Target, the UPF0225 protein YchJ: MSQPCPCGSADEYSLCCGRIVSGERVAPDPSHLMRSRYCAFVMKDADYLIKSWHPTCNAAAFRDDIIAGFANTRWLGLTIFEHTWSEAENTGYVSFIARFSEQGKNGAIIERSRFIKENGQWYYIDGTRPQLGRNDPCPCGSGKKFKKCCGQ
Starting nanobody: QVQLQESGGGLVQAGESLRLSCAASGGTLSRYLMGWFRQAPGKEREFVASIVWSSGTSYAMDFVKGRFTISRDNSKNTLYLQMNSLKPEDTAVYYCAAREFHPFVPPRGYYDYWGQGTQVTVSS

Predicted structure:
């Protein structure tokens, strides 16, 4: 029961992302929404993943694809390296690296993700490739250059 | 490494239909999310539609919903975009794109592999 939150905070899951995934707490900003979605993948909570996507993404159509991904993916960590947002414009951005292993091969999802706030809730909607130099230190903290680490 | 080549673009009148094809080579598509994007002159590239190759689950943006249909033919390693009821505002270079499918990100995230594009021009 008492487990560190998979999002990488120092808190227990039940006091961190678990409160957001359960609906006890609304994510206060895009970074918390992204962390809660990462945790929901780790915890295999398809309903939360579908609810947290913006409705125009039609995430419910992808339910079987989401569930199939649970068995095939082992998550290795989440790093958020940019977070900007505006309450006035109800828009925010999170740049992240989510590392994983599938069938013994390591990979990473790297995106500058856009979020929109509607009716008091943040939703994940789309994304672009973040600006990272090939020779920059990898944001994941490995000490390697990006091209030799998460930039593959 | 996947290589993508679009075809089927051209000049058409408003209200007509056109089917774009994207031939893929250099690997299996079974783990890929495939998509169509378009870029009008002076505008940013915009997402149009995508399909999960293995399952066939698809998504299209509202501005083309009901008019454009994305599909694929696994035996031909080919992605299609059927475009009906074309309007002048659909004029753009259309790009085929691919990325590894991960349900963690939405279908209109970034894509890693791109074709060269095919021009679609719709005259009024």
């Amino acid at each position: 029961m008492s487990q560190p939150c998979p999002c990488g905070s120092a808190d227990e899951y039940s006091l961190c992302c678990g409160r957001i995934v359960s609906g006890e707490r609304v994510a206060p900003d895009p970074s918390h929404l992204m962390r809660s979605r990462y945790c929901a993948f780790v915890m295999k909570d398809a309903d939360y993943l579908i609810k947290s996507w913006h409705p125009t993404c039609n995430a419910a159509a992808f339910r079987d694809d989401i569930i199939a991904g649970f068995a095939n993916t082992r998550w290795l960590g989440l790093t958020i390296f940019e977070h900007t947002w505006s309450e006035a414009e109800n828009t925010g951005y999170v740049s992240f690296i989510a590392r994983f292993s599938e069938q013994g091969k390591n990979g990473a999802i790297i995106e500058r993700s856009r979020f929109i706030k509607e009716n008091g809730q943040w939703y994940y909607i789309d994304g672009t490739r973040p600006q990272l130099g090939r020779n920059d230190p990898c944001p994941c903290g490995s000490g390697k250059k990006f091209k030799k680490c998460c930039g593959q | 490494q996947v290589q993508l080549q679009e075809s089927g673009g051209g000049l058409v009148q408003a209200g007509e239909s056109l089917r774009l094809s994207c031939a893929a080579s250099g690997g299996t598509l079974s783990r890929y999310l495939m998509g169509w994007f378009r870029q009008a002159p002076g505008k940013e590239r915009e997402f149009v539609a995508s399909i999960v190759w293995s399952s066939g689950t698809s998504y299209a943006m509202d501005f083309v919903k009901g008019r454009f249909t994305i599909s694929r033919d696994n035996s031909k390693n080919t992605l299609y975009l059927q475009m009906n009821s074309l309007k002048p505002e659909d004029t753009a270079v259309y790009y085929c794109a691919a990325r590894e499918f991960h349900p963690f990100v939405p279908p209109r995230g970034y894509y890693d592999y791109w074709g060269q594009g095919t021009q679609v021009t719709v005259s009024s």

Every structure and every effect on binding described here is computed by a predictive model, not measured in the laboratory.

### F104D

The first design carries a single mutation, F104D, in the long third loop (CDR3) of the nanobody; residues are numbered sequentially along each chain. Phe104 is buried among the target's Met34, Tyr38, Phe41, Trp75, Phe96 and Ile109, and its backbone hydrogen-bonds to Arg37.

For the F104D variant, binding to the target probably deteriorates, so the starting sequence remains the parent. Asp104 keeps only Phe41 and Ile109 as neighbours, and the backbone hydrogen bond is gone. A likely reason is that a small, charged side chain is poorly suited to a greasy, aromatic pocket.

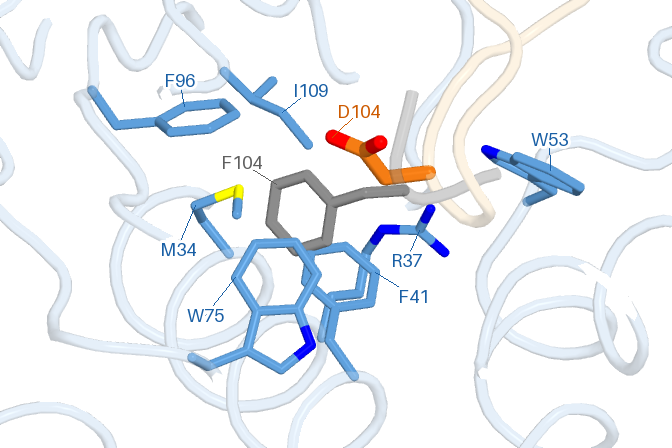
F104D beside the target's Met34, Phe41, Trp75 and Ile109, with the old side chain in gray, the new one in orange and the target's residues in blue. Throughout, dashed lines are the polar contacts of just the one model drawn; the discussion ignores those that don't recur across predictions.

### F101Y

The next design changes Phe101, near the start of CDR3, to tyrosine. In the parent, this ring rests against the target's Asp65.

Now, when it comes to F101Y, binding to the target is predicted to get better, and the mutation is carried into the new parent. Tyr101 still lies against Asp65, with no new contact to account for the gain. One inference is that the added hydroxyl makes the ring more at ease beside an acidic residue.

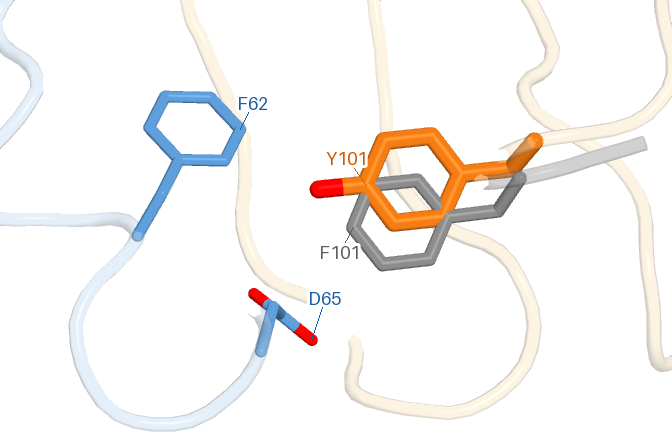
F101Y near the target's Phe62 and Asp65.

### V52I, T57I and Y110H

This design combines two CDR2 mutations, V52I and T57I, with Y110H in CDR3. Val52 touches the target's Phe62 and Asp65; Thr57 touches Phe62 and hydrogen-bonds to Asp65. Tyr110 lies along Glu111, Thr128 and Arg129 and hydrogen-bonds to the backbone of Ile110.

The triple variant is predicted to bind the target far less tightly than the parent, which is retained. Ile52 keeps its predecessor's contacts, but Ile57 has no polar group with which to hold Asp65, and His110 reaches only Thr128 and Arg129. The lost hydrogen bonds may contribute, though the mutations cannot be separated.

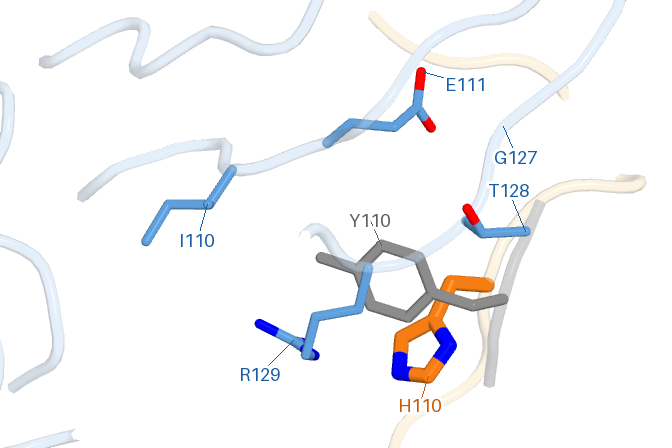
Y110H near the target's Ile110, Glu111, Thr128 and Arg129.

### F104I, V105S and P107D

Three CDR3 mutations come together here: F104I, V105S and P107D. Phe104 fills the aromatic pocket described above, Val105 leans on the target's Glu111, and Pro107 covers Phe62.

For this variant, binding to the target probably deteriorates by a wide margin, and the parent stands. Ile104 still meets Met34, Phe41, Trp75 and Ile109 but no longer reaches Tyr38 or Phe96. Ser105 gains a hydrogen bond to Glu111, while Asp107 only grazes Phe62. The smaller side chain in the pocket and the new charge beside Phe62 are both plausible causes.

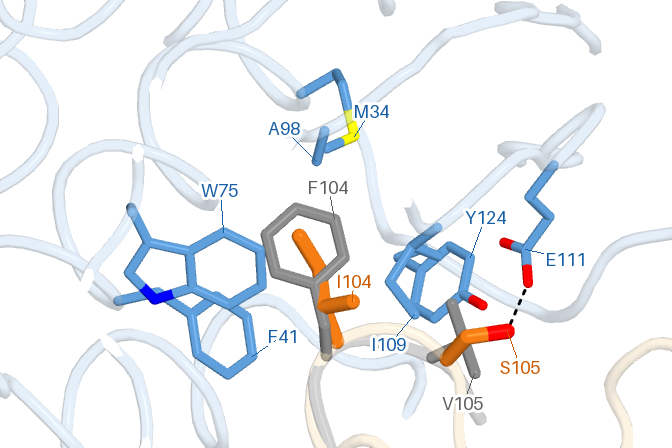
F104I and V105S near the target's Phe41, Trp75, Ile109 and Glu111.

### P103A, R108F and D112T

This design mutates three more CDR3 positions. Pro103 contacts the target's Phe41, Asp65 and Ile66; Arg108 hydrogen-bonds to Thr56 and lies against Ile125; Asp112, at the end of the loop, forms a salt bridge with Arg129.

When it comes to P103A, R108F and D112T together, binding is predicted to get far worse, and the parent is unchanged. Ala103 keeps Phe41 and Ile66, Phe108 moves onto Cys57 and Asp126, and Thr112 makes no lasting contact. Uncharged threonine cannot replace the salt bridge, which probably matters, but the shares of the three mutations remain unknown.

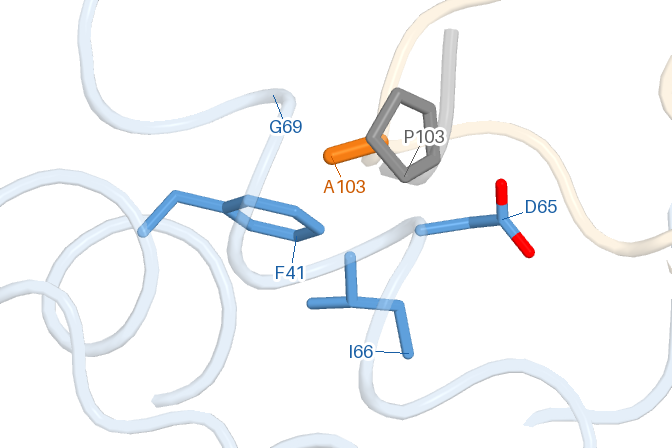
P103A near the target's Phe41, Asp65 and Ile66.

### R31W, P103K and Y110F

Here R31W, in the first loop (CDR1), joins P103K and Y110F. Arg31 sits at the fringe, just within reach of the target's Glu102. Pro103 and Tyr110 make the contacts already described.

This variant is predicted to bind the target far less tightly than the parent, which is kept. The new contacts look generous: Trp31 covers Glu102, and Lys103 forms a salt bridge with Glu102 and a hydrogen bond to Thr73. Phe110, without a hydroxyl, loses the hydrogen bond to the backbone of Ile110. That loss may weigh something, but the contacts do not explain so large a drop.

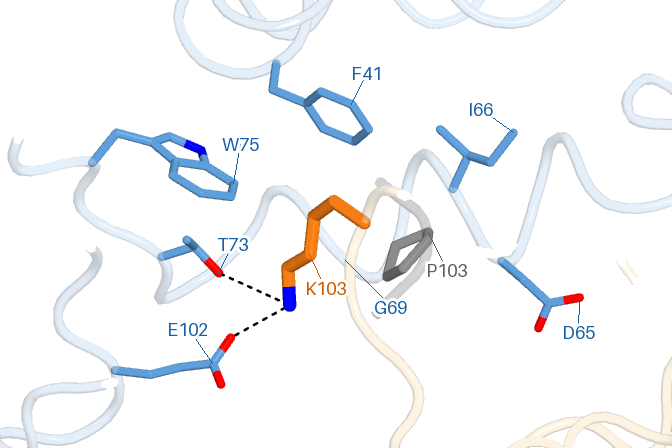
P103K near the target's Phe41, Thr73, Trp75 and Glu102.

### V105N, G109H and D112W

The next design carries V105N, G109H and D112W, all in CDR3. Val105 leans on the target's Glu111, Gly109 passes close to Glu111 and Gly127, and Asp112 pairs with Arg129.

For this combination, binding to the target probably deteriorates strongly, and the parent holds its place. Asn105 and His109 both hydrogen-bond to Glu111, and His109 also to Tyr124. Trp112 covers Thr128 and Arg129 but carries no negative charge, so the salt bridge is lost. That is one likely cost among three entangled changes.

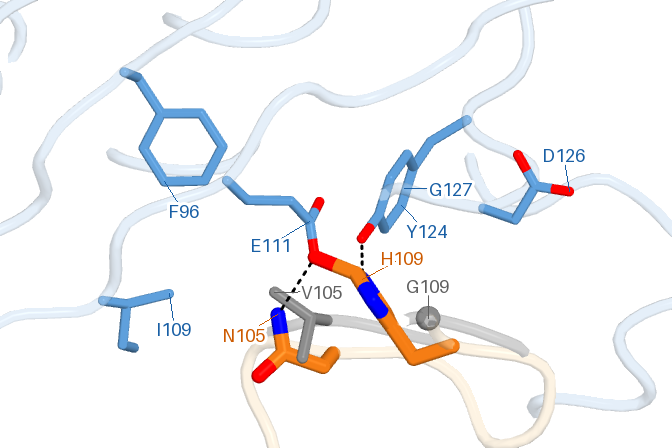
V105N and G109H near the target's Ile109, Glu111, Tyr124 and Gly127.

### R31N

This design tests R31N alone. Arg31, in CDR1, comes only marginally close to the target's Glu102.

With R31N, binding to the target is predicted to stay where it was, and the mutation is not carried forward. Asn31 has no lasting contact with the target. Since the arginine had little hold on Glu102, its removal plausibly costs little.

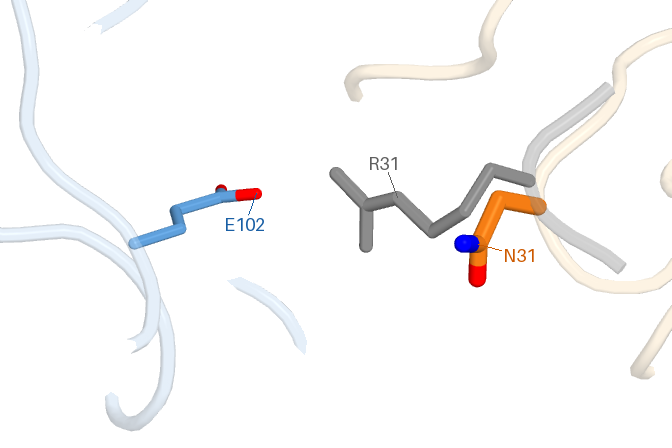
R31N near the target's Glu102.

### Y59I

A second single mutation, Y59I, falls in CDR2. Tyr59 lies across the target's Thr56, Cys57, Asn58 and Phe62, and hydrogen-bonds to the backbone of Thr56.

The Y59I variant is predicted to bind the target about as tightly as the parent, which stays in use. Ile59 keeps Asn58 and Phe62 but gives up the rest, including the hydrogen bond. The hydrophobic contact with Phe62 may be enough here, since isoleucine preserves it.

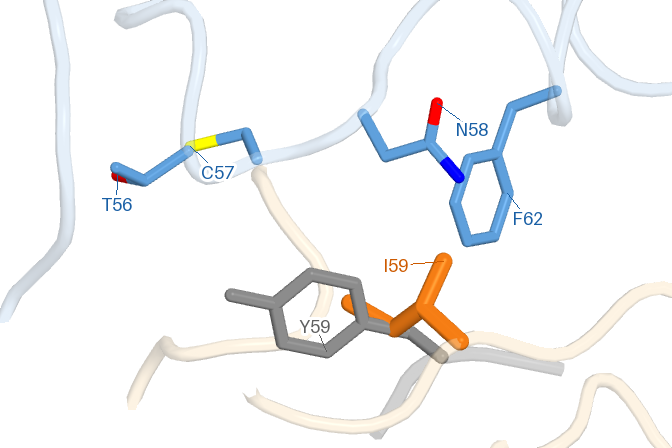
Y59I near the target's Thr56, Cys57, Asn58 and Phe62.

### V52N, F104I and P106D

This design pairs V52N in CDR2 with F104I and P106D in CDR3. Val52 touches the target's Phe62 and Asp65, Phe104 occupies the aromatic pocket, and Pro106 nestles among Trp53, Tyr124, Ile125 and Asp126.

For the triple variant, binding to the target probably deteriorates, and the parent is unchanged. Asn52 hydrogen-bonds to Asp65 but leaves Phe62. Asp106 gains hydrogen bonds to Trp53 and Tyr124, yet brings a negative charge close to Asp126. Ile104 again fills less of the pocket than phenylalanine. Either of the last two effects could contribute.

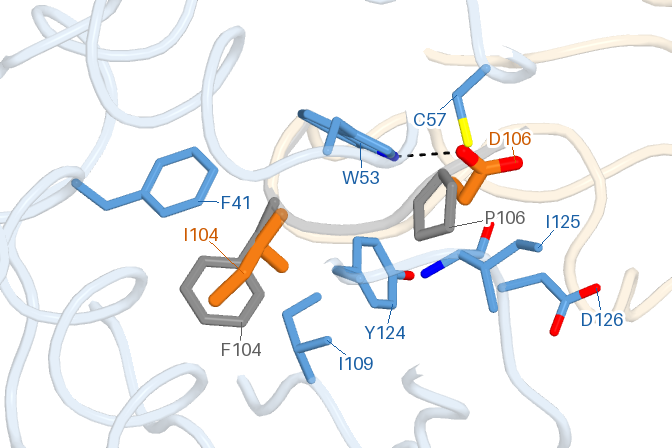
F104I and P106D near the target's Phe41, Trp53, Tyr124 and Asp126.

### T57D, S58T and P106Y

Two neighbouring CDR2 mutations, T57D and S58T, are combined with P106Y. Thr57 touches Phe62 and hydrogen-bonds to Asp65, Ser58 has no lasting target contact, and Pro106 sits among Trp53, Tyr124, Ile125 and Asp126.

When it comes to this trio, binding to the target is predicted to get much worse, and the parent remains. The nanobody shifts on the target's surface. Asp57 and Thr58 hold nothing, while Tyr106 turns to Trp53, Phe62 and the backbone of Cys57. Repulsion between Asp57 and the target's Asp65 is a plausible factor, as is the bulk of Tyr106.

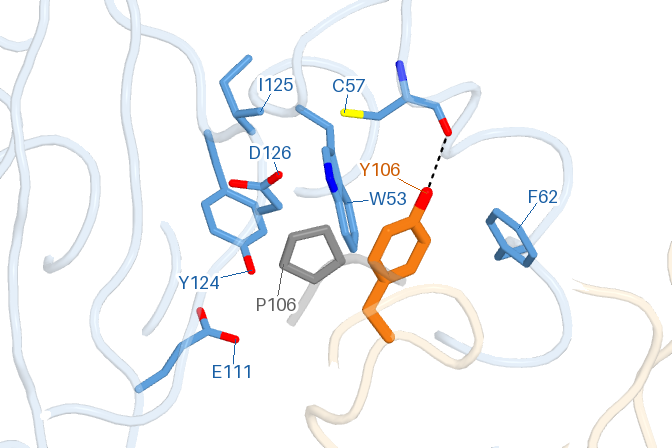
P106Y near the target's Trp53, Cys57, Phe62 and Tyr124.

### S58T, F104L and V105P

S58T returns here beside F104L and V105P. Ser58 is idle in the parent, Phe104 fills the aromatic pocket, and Val105 leans on the target's Glu111.

This variant is predicted to bind the target far less tightly than the parent, which is retained. Thr58 only brushes Phe62, Leu104 keeps Phe41 alone from the pocket, and Pro105 has little more than a glancing approach to Trp53. The poorly filled pocket is the likeliest cause, though the mutations are not isolated.

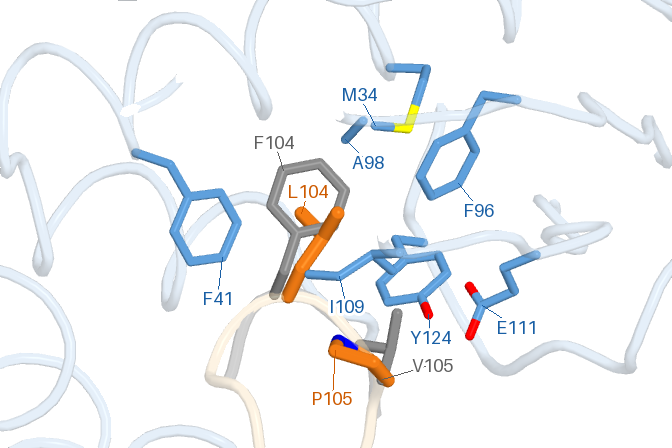
F104L and V105P near the target's Met34, Phe41, Ile109 and Glu111.

### R31K, S58M and P103Y

This design joins R31K, S58M and P103Y, one mutation in each loop. Arg31 and Ser58 contribute almost nothing in the parent, whereas Pro103 contacts the target's Phe41, Asp65 and Ile66.

For this variant, binding to the target probably persists unchanged, and none of the three mutations is adopted. Lys31 finds no lasting partner and Met58 merely skims Phe62. Tyr103 spreads over Phe41, Ile66, Gly69, Phe70 and Thr73, with a hydrogen bond to Thr73. Contacts lost elsewhere in CDR3 may offset these gains.

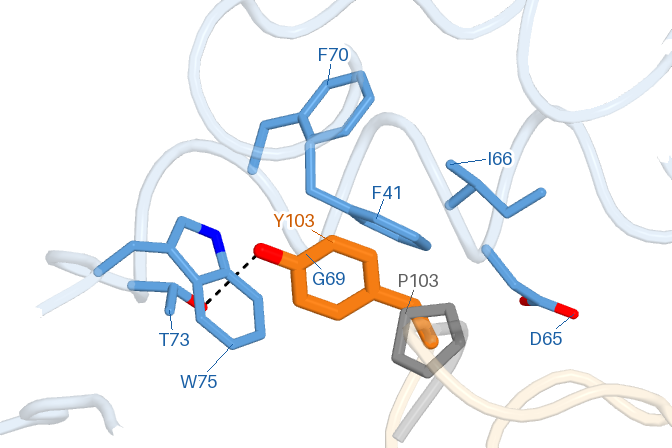
P103Y near the target's Phe41, Ile66, Phe70 and Thr73.

### S55T, Y101D and D112E

The next design combines S55T in CDR2 with Y101D and D112E in CDR3. Ser55 hydrogen-bonds to the target's Asp65, Tyr101 lies against the same residue, and Asp112 pairs with Arg129.

With these mutations, binding to the target is predicted to get far worse, and the parent stays. Thr55 barely reaches Asp65, and neither Asp101 nor Glu112 keeps a lasting contact. Asp101 places a negative charge near Asp65, so repulsion is likely. Glu112 retains the charge but not the salt bridge, which hints that length matters there.

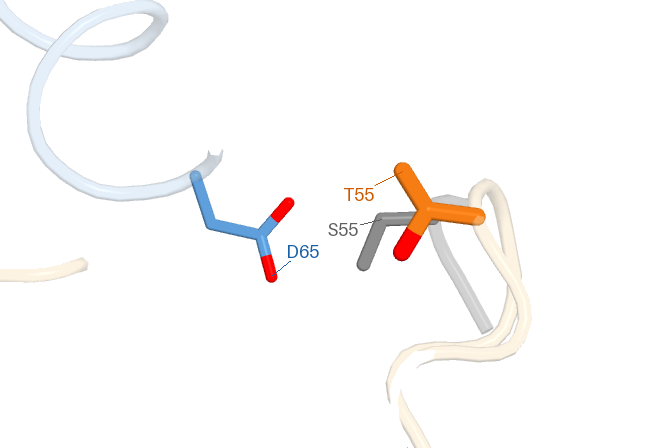
S55T near the target's Asp65.

### V52I, Y59R and Y101F

Here V52I and Y59R in CDR2 accompany Y101F, which restores the original residue at 101. Val52 touches Phe62 and Asp65, Tyr59 covers Thr56, Cys57, Asn58 and Phe62, and Tyr101 rests on Asp65.

The combined variant is predicted to bind the target far less tightly than the parent, which is kept. Ile52 and Phe101 hold the same contacts as their predecessors. Arg59 retains only the hydrogen bond to the backbone of Thr56. Its charge probably suits Phe62 less well than the hydrophobic isoleucine tested earlier.

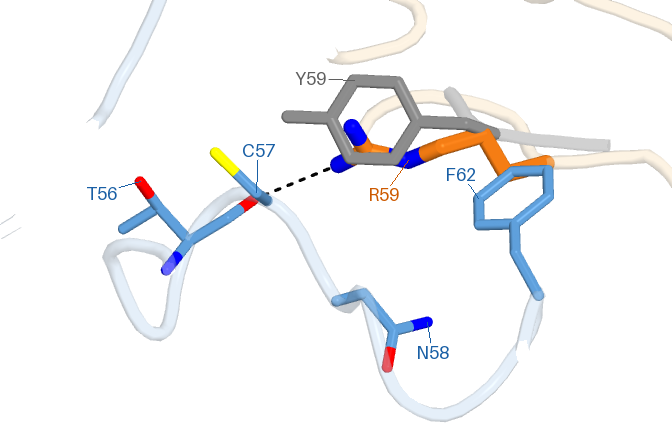
Y59R near the target's Thr56, Cys57, Asn58 and Phe62.

### F104M, V105L and G109S

Three CDR3 mutations are combined: F104M, V105L and G109S. Phe104 fills the aromatic pocket, Val105 leans on the target's Glu111, and Gly109 passes near Glu111 and Gly127.

For this variant, binding to the target probably improves, and all three mutations enter the new parent. Met104 keeps Tyr38, Phe41, Trp75, Phe96 and Ile109 and adds Ala98; Leu105 adds Ile109; Ser109 hydrogen-bonds to Glu111 and to the backbone of Gly127. Large hydrophobic side chains at 104 and 105 plausibly suit this surface, but the gain belongs to the set.

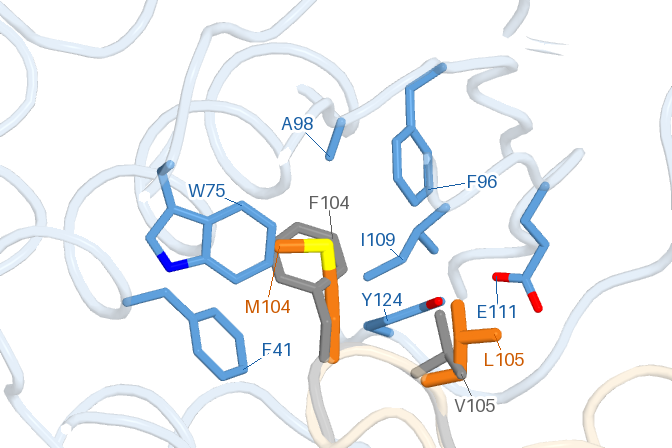
F104M and V105L near the target's Phe41, Trp75, Phe96, Ile109 and Glu111.

### S58T, P106S and Y110E

This design adds S58T, P106S and Y110E to the updated parent. Ser58 has no lasting contact, and Pro106 sits among Trp53, Tyr124, Ile125 and Asp126. Tyr110 touches Glu111, Thr128 and Arg129, hydrogen-bonds to the backbone of Ile110, and shares a backbone-to-backbone hydrogen bond with Gly127.

When it comes to this trio, binding to the target is predicted to get better, and all three mutations are carried forward. Thr58 just reaches Ala61. Ser106 hydrogen-bonds to the backbone of Ile125, and its own backbone bonds to Tyr124. Glu110 keeps the Gly127 bond and gains one to the backbone of Arg129. Small, polar Ser106 may fit this mixed surface well, but no single mutation can be credited.

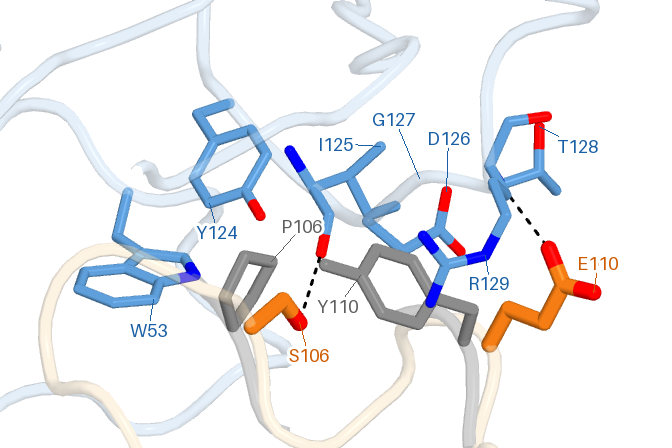
P106S and Y110E near the target's Trp53, Tyr124, Ile125, Thr128 and Arg129.

### The best design

The last design is the best overall, with predicted binding far better than that of the starting nanobody. It carries S58T, F101Y, F104M, V105L, P106S, G109S and Y110E.

Final nanobody: QVQLQESGGGLVQAGESLRLSCAASGGTLSRYLMGWFRQAPGKEREFVASIVWSSGTTYAMDFVKGRFTISRDNSKNTLYLQMNSLKPEDTAVYYCAAREYHPMLSPRSEYDYWGQGTQVTVSS

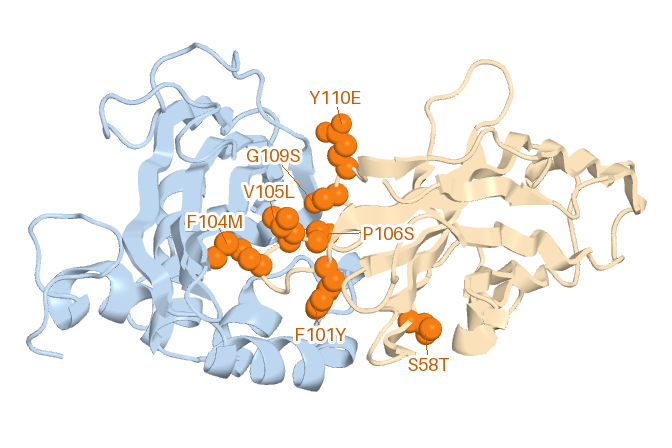
The whole final complex, with the target in pale blue, the binder in pale orange and the side chains that differ from the start as orange spheres.

### What this target wants from a binder

The predictions favor a CDR3 whose centre is hydrophobic. Position 104 faces Phe41, Trp75, Phe96 and Ile109 and needs a long or large nonpolar side chain: phenylalanine and methionine serve, aspartate alone weakens binding, and isoleucine and leucine appear only in weakened combinations. Leucine at 105 belongs to an improved set, whereas serine, asparagine and proline there accompany losses.

Around the target's Asp65, the predictions favor neutral polar groups: tyrosine at 101, the one gain isolated to a single mutation, with serine at 55 and threonine at 57. Aspartate at 101 or 57 is best avoided, though each was tested only in company. At the other end, Asp112 is worth keeping for its salt bridge with Arg129, since every design that replaces it is predicted to be far weaker.

Serine at 106 and 109 and glutamate at 110 suit the more polar edge in the best design, but their separate contributions are unresolved. Position 59 tolerates isoleucine, while arginine there appears only in a much weaker combination. Position 31 tolerates asparagine and offers little leverage. Extra contacts alone are a poor guide: lysine at 103 gains several within a design predicted to bind far less tightly.